The target is a pyridoxamine 5'-phosphate oxidase N-terminal domain-containing protein from Actinomycetes.

Target sequence: MTNTPGTSSGSPGTSSRKDRIDPRDPPADYLSFWRERHLCTLTTLRPDGTPHVVPVGVTYDPEAGVARVLARKTSRKVAHVLAAAGVDGPGARVAVCQFAGRHWATLEGHAEIRTDPAEIDAAEQRYEERYERRPSPNPDRVLIEITVTRALGKPPR

Starting minibinder: MSFREIIYEIYDRIQKIINELLLELFDLLDDDDDDYFAVIFGSDDDIRRIIRRYRRSSSNDDLTREIRRIRRQLIILRSIALIFQIIFF

Predicted complex (target, then binder):
Amino acid sequence: MTNTPGTSSGSPGTSSRKDRIDPRDPPADYLSFWRERHLCTLTTLRPDGTPHVVPVGVTYDPEAGVARVLARKTSRKVAHVLAAAGVDGPGARVAVCQFAGRHWATLEGHAEIRTDPAEIDAAEQRYEERYERRPSPNPDRVLIEITVTRALGKPPR
Amino acid sequence: MSFREIIYEIYDRIQKIINELLLELFDLLDDDDDDYFAVIFGSDDDIRRIIRRYRRSSSNDDLTREIRRIRRQLIILRSIALIFQIIFF
Repeated sequence: MTNTPGTSSGSPGTSSRKDRIDPRDPPADYLSFWRERHLCTLTTLRPDGTPHVVPVGVTYDPEAGVARVLARKTSRKVAHVLAAAGVDGPGARVAVCQFAGRHWATLEGHAEIRTDPAEIDAAEQRYEERYERRPSPNPDRVLIEITVTRALGKPPR
Repeated sequence: MSFREIIYEIYDRIQKIINELLLELFDLLDDDDDDYFAVIFGSDDDIRRIIRRYRRSSSNDDLTREIRRIRRQLIILRSIALIFQIIFF
């Protein structure tokens, strides 16, 4: 039998479960990479299932098991998350990715939109801590909160 | 450090500066993906249209100056990075 599809990226026989990155307790090098200032991509799915990929800033909070993306409420990425809310129980399937040279990191999970001003303000503080720049005030800003289900990548050591 | 290692280090530093400019532009345009990509890849006509829009909203002279500065720096640095790839890689 030839190769089975997409999720067979794991090579059975050589890897074990301990090679997995726990999204709530990642290795220090992995977390350090998410603290460096890298612009990321966010992948969301359109209603027809096709991908939409755009640049975003990301903050990763392993204690809470979430990643956070600030966005305008009118953006296509927010519309895609909202459109999936009634179809998928845990939220919209999404992924965020960053890379620098040969190093990369991806967080996969499910997204929901948060509109509470206190949650948005806290996310802006985390953004400023990572990116060393506070987002300009914007009353149309909302929070894309991603419950992280998988952490992947090869960070700098 | 070998000559090759020095060349890679300079190239890496140029890429890091480009990354910092892209992050600055992203924050400045506040999640406006169309304007973001137009500043990076668009024609001079695209930039003139973007600038006119921001000027009509008054009190945006700082914003328009920063957009022009970042675009110029990106053009220069990306051109240098391309030359590095052609000559050394």

All structures and outcomes here are model predictions, and none has been tested by experiment.

What do the binder mutations L23I and D30G do? L23, in helix 1, rests against the target's R37, L39 and Y131. D30, in the following loop, forms salt bridges with target R72 and R141 and hydrogen bonds with R72 and N138.

Result: The variant ranks worse, so the starting design remains the incumbent, the best so far. The binder has no reliable placement on the target. Losing the aspartate's polar network is a plausible cause, though this round cannot separate the two mutations.

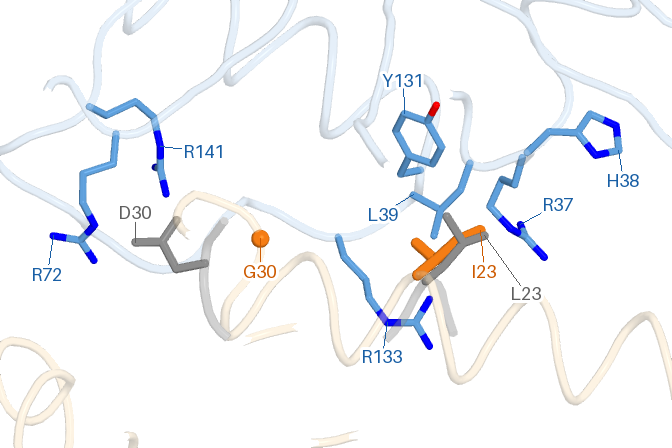
L23I and D30G near target R37, L39, R72 and R141, with old side chains gray, new ones orange and target residues blue. Only one of the repeated predictions is pictured each time, with dashes for its possible hydrogen bonds; only those that persist from model to model count as bonds in the text.

How does the binder fare with E20P and Y36I? E20, in helix 1, pairs with the charge of target R37, while Y36, in helix 2, lies against target L39 and P55.

Result: Predicted affinity decreases, and both mutations are dropped. No dependable binding mode emerges. Proline removes a charge and may distort the helix, while isoleucine may cover the nonpolar patch less well than a ring.

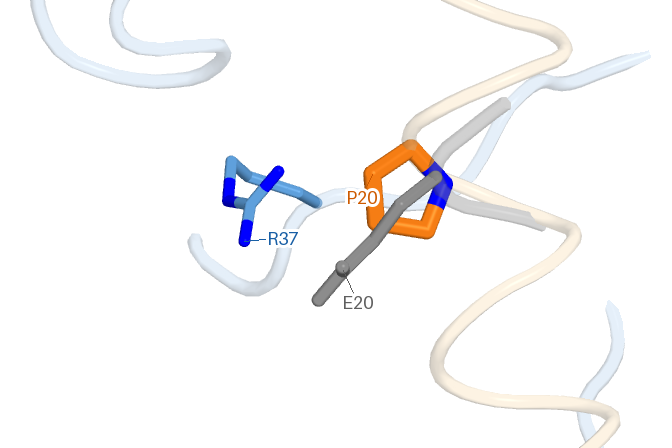
E20P beside target R37, with the variant laid onto the incumbent's pose.

What about F26I with L28A, both in helix 1? F26 sits on target L39, P55 and V56; L28 has no lasting contact with the target.

Result: The pair is computed to be unfavorable, and the incumbent stays. The binder's position becomes uncertain, perhaps because a shorter, branched side chain cannot fill the space of the phenyl ring.

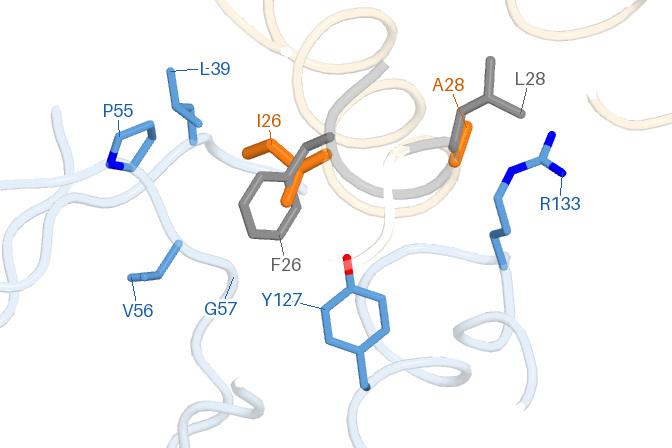
F26I and L28A, with target L39, P55 and V56.

What happens when D31Q and D33V remove two negative charges? Both aspartates form salt bridges with target K77. Loop residue D31 also touches target R72 and hydrogen-bonds to its backbone, and D33, in helix 2, leans on target V54.

Result: Computed binding goes down, and neither mutation is kept. The complex is too uncertain to read, but removing both partners of K77 at once may be costly.

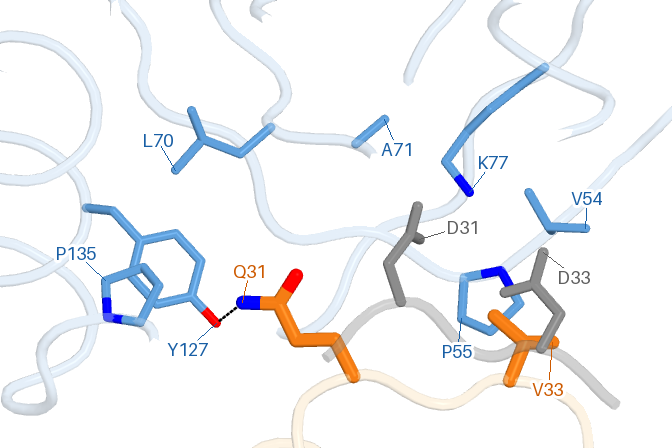
D31Q and D33V among target V54, P55 and K77.

How do E20D, D30G and D35A work together? E20 pairs with target R37, and D30 engages target R72, N138 and R141. D35, in helix 2, has no consistent partner on the target.

Result: This variant ranks worse and is set aside. It finds no convincing position. As in the first round, D30G is a suspect, since glycine both removes the charge and loosens the loop.

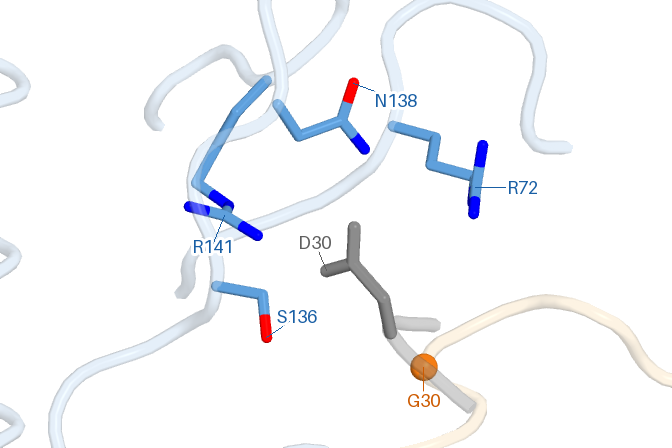
D30G near target R72, N138 and R141, with the variant overlaid on the incumbent's pose.

What if D30G comes with D31H and I50V? The two loop aspartates together reach target R72, K77, N138 and R141, whereas I50, in helix 3, makes no regular contact.

Result: The combination is computed to be unfavorable, leaving the starting design in place. Again the binding mode is unresolved. D30G recurs in such variants, which suggests that the aspartate matters and says little about its companions.

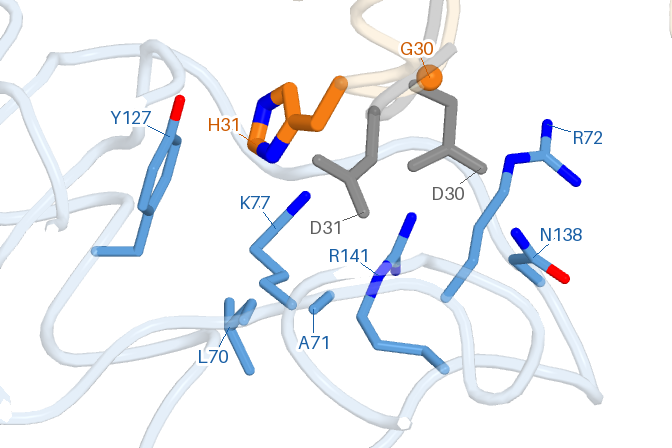
D31H and D30G near target R72, K77 and R141, superimposed on the incumbent's pose.

What follows from F26M and R65S? The ring of F26 covers target L39, P55 and V56, while R65, in helix 4, has no stable target contact.

Result: Predicted affinity is about unchanged, and the incumbent is retained. The binder adopts a different pose, with M26 against target V54 and P55. Flexible methionine may find alternative nonpolar packing, with no net benefit.

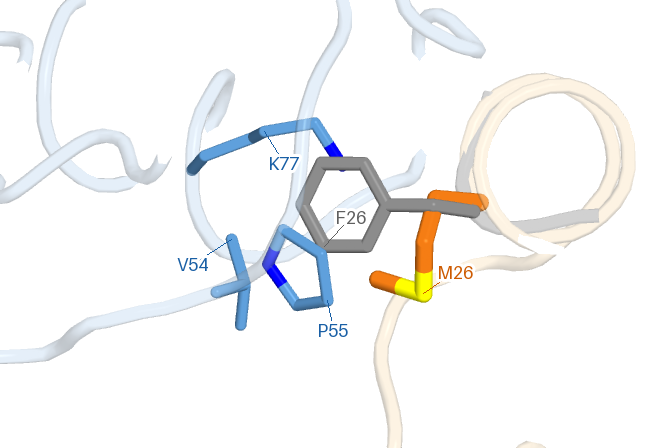
F26M near target V54, P55 and K77, with the old binder laid onto the new pose.

How does the design respond to L23I, D34E and Y36F? L23 touches target R37, L39 and Y131. In helix 2, D34 forms a salt bridge with target R76, and Y36 meets target L39 and P55.

Result: The modelled interface improves, and all three mutations enter the incumbent. I23 and F36 keep their predecessors' partners, while E34 has no steady one. Binder D33 gains contact with target P55 but loses its bridge to K77. These contacts do not clearly explain the gain, though phenylalanine, lacking a hydroxyl, may suit the nonpolar patch better.

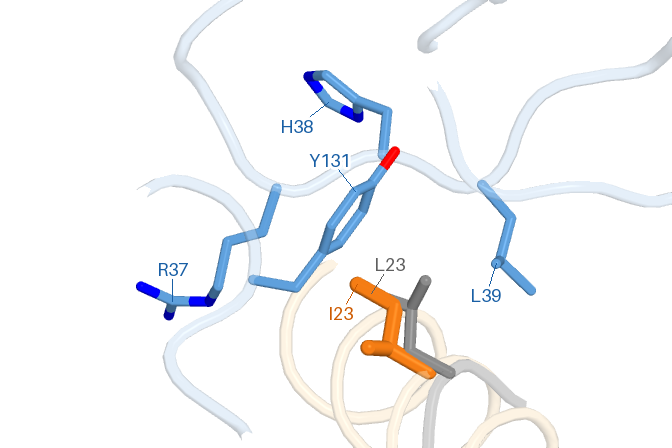
L23I against target R37, H38, L39 and Y131.

What do F26I and D33P do on this background? F26 contacts target L39, P55 and V56, and D33 lies against target V54 and P55.

Result: Computed binding goes down, so the pair is discarded. The pose changes: I26 reaches L39 and P55 but not V56, and P33 has no lasting contact. Reduced coverage of this target strand is a likely reason.

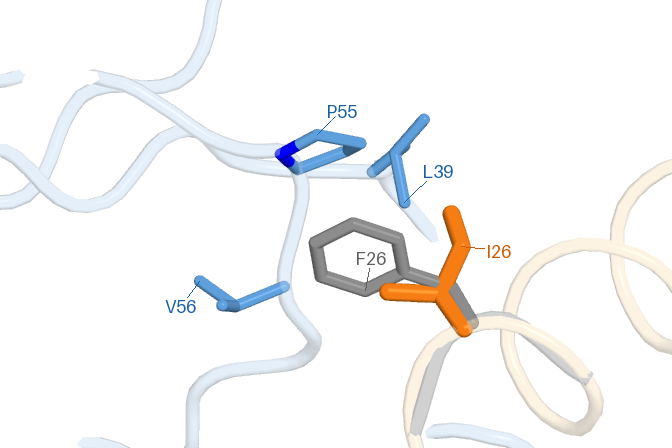
F26I with target L39, P55 and V56, the old binder overlaid on the new pose.

And F36W with F37Q? These neighbours in helix 2 both rest on target P55, and F36 also reaches target L39.

Result: The modelled interface deteriorates, and the incumbent stands. W36 keeps only P55, and Q37 disengages. Elsewhere, binder D30 loses its hydrogen bond to target N138, D33 trades P55 for a salt bridge with target K77, and E20 adds packing against target R37. A bulkier ring beside a polar amide probably fits the nonpolar patch poorly.

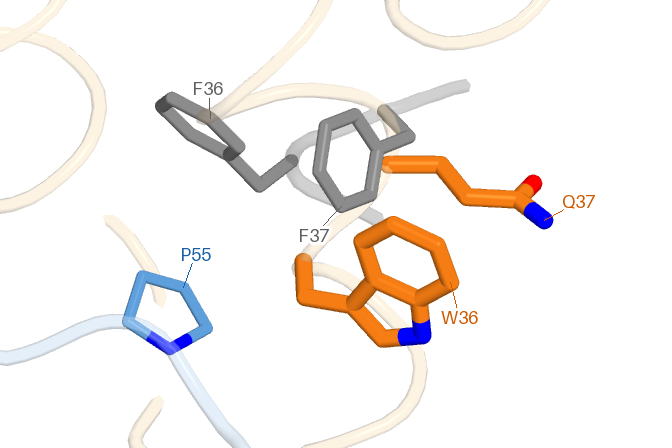
F36W and F37Q around target P55, with the old binder superimposed on the new pose.

What is the effect of D31H and F37L? D31 hydrogen-bonds to the backbone of target R72 and pairs with K77; F37 touches target P55.

Result: Predicted affinity increases, and both mutations are carried forward. H31 lies against target Y127 and P135 and hydrogen-bonds to Y127, while L37 keeps P55. Binder D33 and E34 now form salt bridges with target K77 and R76, respectively, although D30 loses its backbone hydrogen bond to R72. Histidine may add ring packing while D33 takes over K77. Its earlier appearance alongside D30G shows how companions can obscure an acceptable mutation.

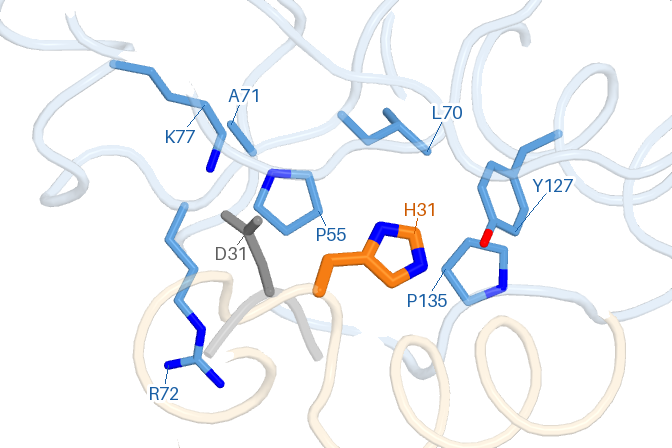
D31H among target R72, K77, Y127 and P135.

Where do D30H, D32Q and F36I lead? D30 engages target R72, N138 and R141, nearby loop residue D32 only grazes R72, and F36 covers target L39 and P55.

Result: The variant ranks far worse and is not kept. It cannot be placed with confidence. Histidine lacks the negative charge that suits the arginines, and isoleucine again removes the ring at 36; either or both could be responsible.

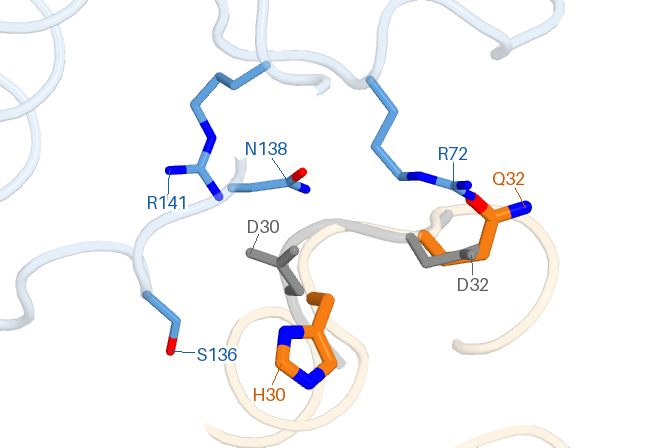
D30H and D32Q near target R72, S136, N138 and R141.

What comes of E24Y and D27H in helix 1? Both acids lie against target R133 and form salt bridges with it. D27 also touches and hydrogen-bonds to target Y127.

Result: Computed binding goes up, making this the new incumbent. Y24 and H27 both contact R133 without salt bridges, and neither H27 nor H31 hydrogen-bonds to Y127. The contacts alone do not explain the gain, but rings can pack well against arginine and cost less to remove from water than carboxylates.

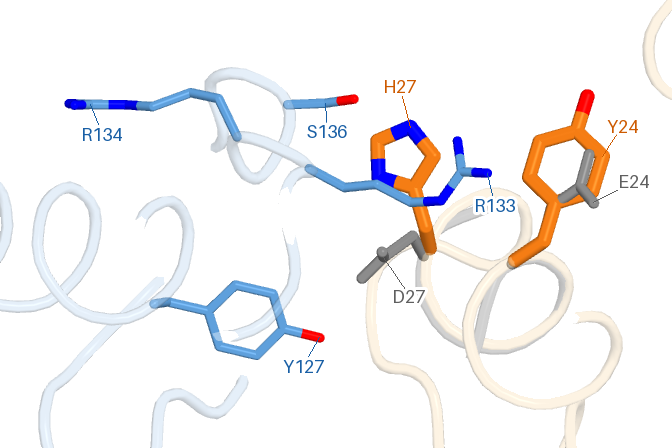
D27H and E24Y beside target Y127, R133 and R134.

How do Y24D and L37F compare with that incumbent? Y24 rests on target R133, and L37 on target P55.

Result: Predicted affinity decreases sharply, and both mutations are rejected. D24 forms a salt bridge with R133 and F37 touches P55, while binder H31 regains its hydrogen bond to target Y127 but leaves P135. A charge pair may be a poor substitute for tyrosine's broad face, although the return to F37 could also contribute.

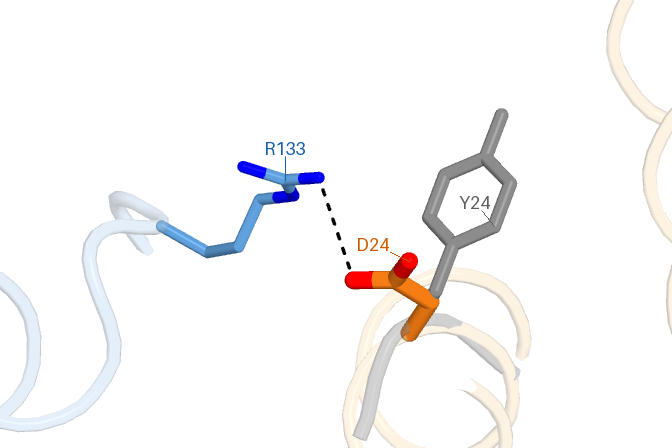
Y24D next to target R133.

What about Y24R, H27Q and D33P together? Y24 and H27 both touch target R133, while D33 contacts target V54 and P55 and pairs with K77.

Result: The set is computed to be strongly unfavorable, so the incumbent holds. R24 and Q27 still touch R133, but R24 brings a like charge close to it. P33 keeps V54 and P55 without the salt bridge. Repulsion and the lost charge pair probably outweigh new hydrogen bonds from Q27 and H31 to target Y127 and a contact between I23 and target H38.

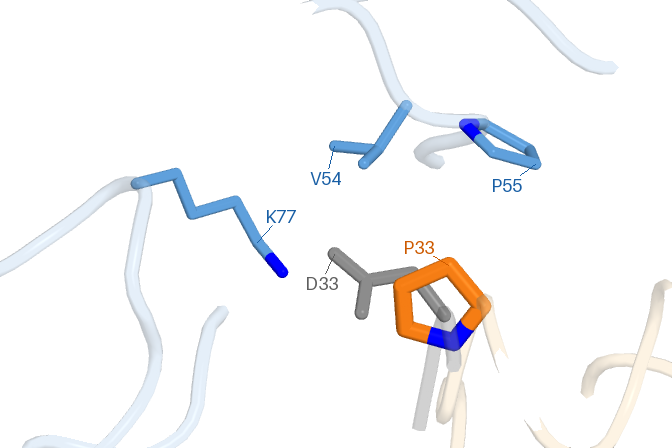
D33P beside target V54, P55 and K77.

What happens with the neutral polar mutations Y24Q and D33S? Y24 lies on target R133, and D33 meets target V54, P55 and K77.

Result: The modelled interface deteriorates markedly, and the pair is dropped. Q24 hardly reaches R133. S33 retains the packing and hydrogen-bonds to K77 and the backbone of P55, and binder H31 bonds to target Y127 again. These bonds apparently cannot make up for losing the ring, the charge or both.

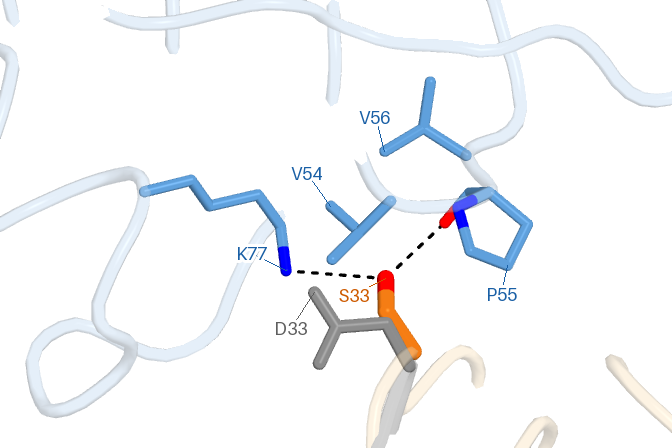
D33S with target V54, P55, V56 and K77.

The best design overall is the incumbent from the E24Y and D27H round, carrying L23I, E24Y, D27H, D31H, D34E, Y36F and F37L. It ranks far better than the start, and its interface is predicted with confidence.

Final sequence: MSFREIIYEIYDRIQKIINELLIYLFHLLDHDDEDFLAVIFGSDDDIRRIIRRYRRSSSNDDLTREIRRIRRQLIILRSIALIFQIIFF

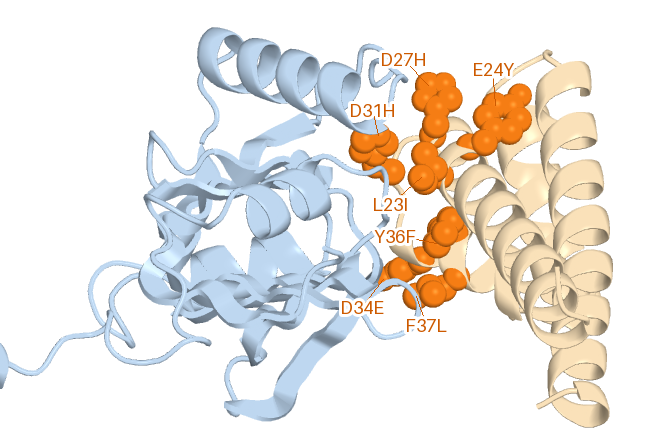
The whole final complex, with the target pale blue, the binder pale orange and side chains that differ from the start as orange spheres.

What does this target want from a binder? The predictions favor nonpolar coverage of target L39, P55 and their surroundings, supplied by binder I23, F26, F36 and L37. They also favor rings nearby: Y24 and H27 against target R133, and H31 against target Y127 and P135. Acids are favored at binder position 30, facing target R141 and N138, and at 33, facing K77. Binder N19 and E20 add polar contacts with target R37, and E34 pairs with R76.

The predictions disfavor variants that remove the acid at 30 or 33, put isoleucine at 26 or 36, combine tryptophan at 36 with glutamine at 37, introduce proline at 20 or 33, or exchange Y24 for aspartate, arginine or glutamine. Extra hydrogen bonds or salt bridges do not guarantee higher predicted affinity. Because every round changes several residues, these preferences are inferred from combinations.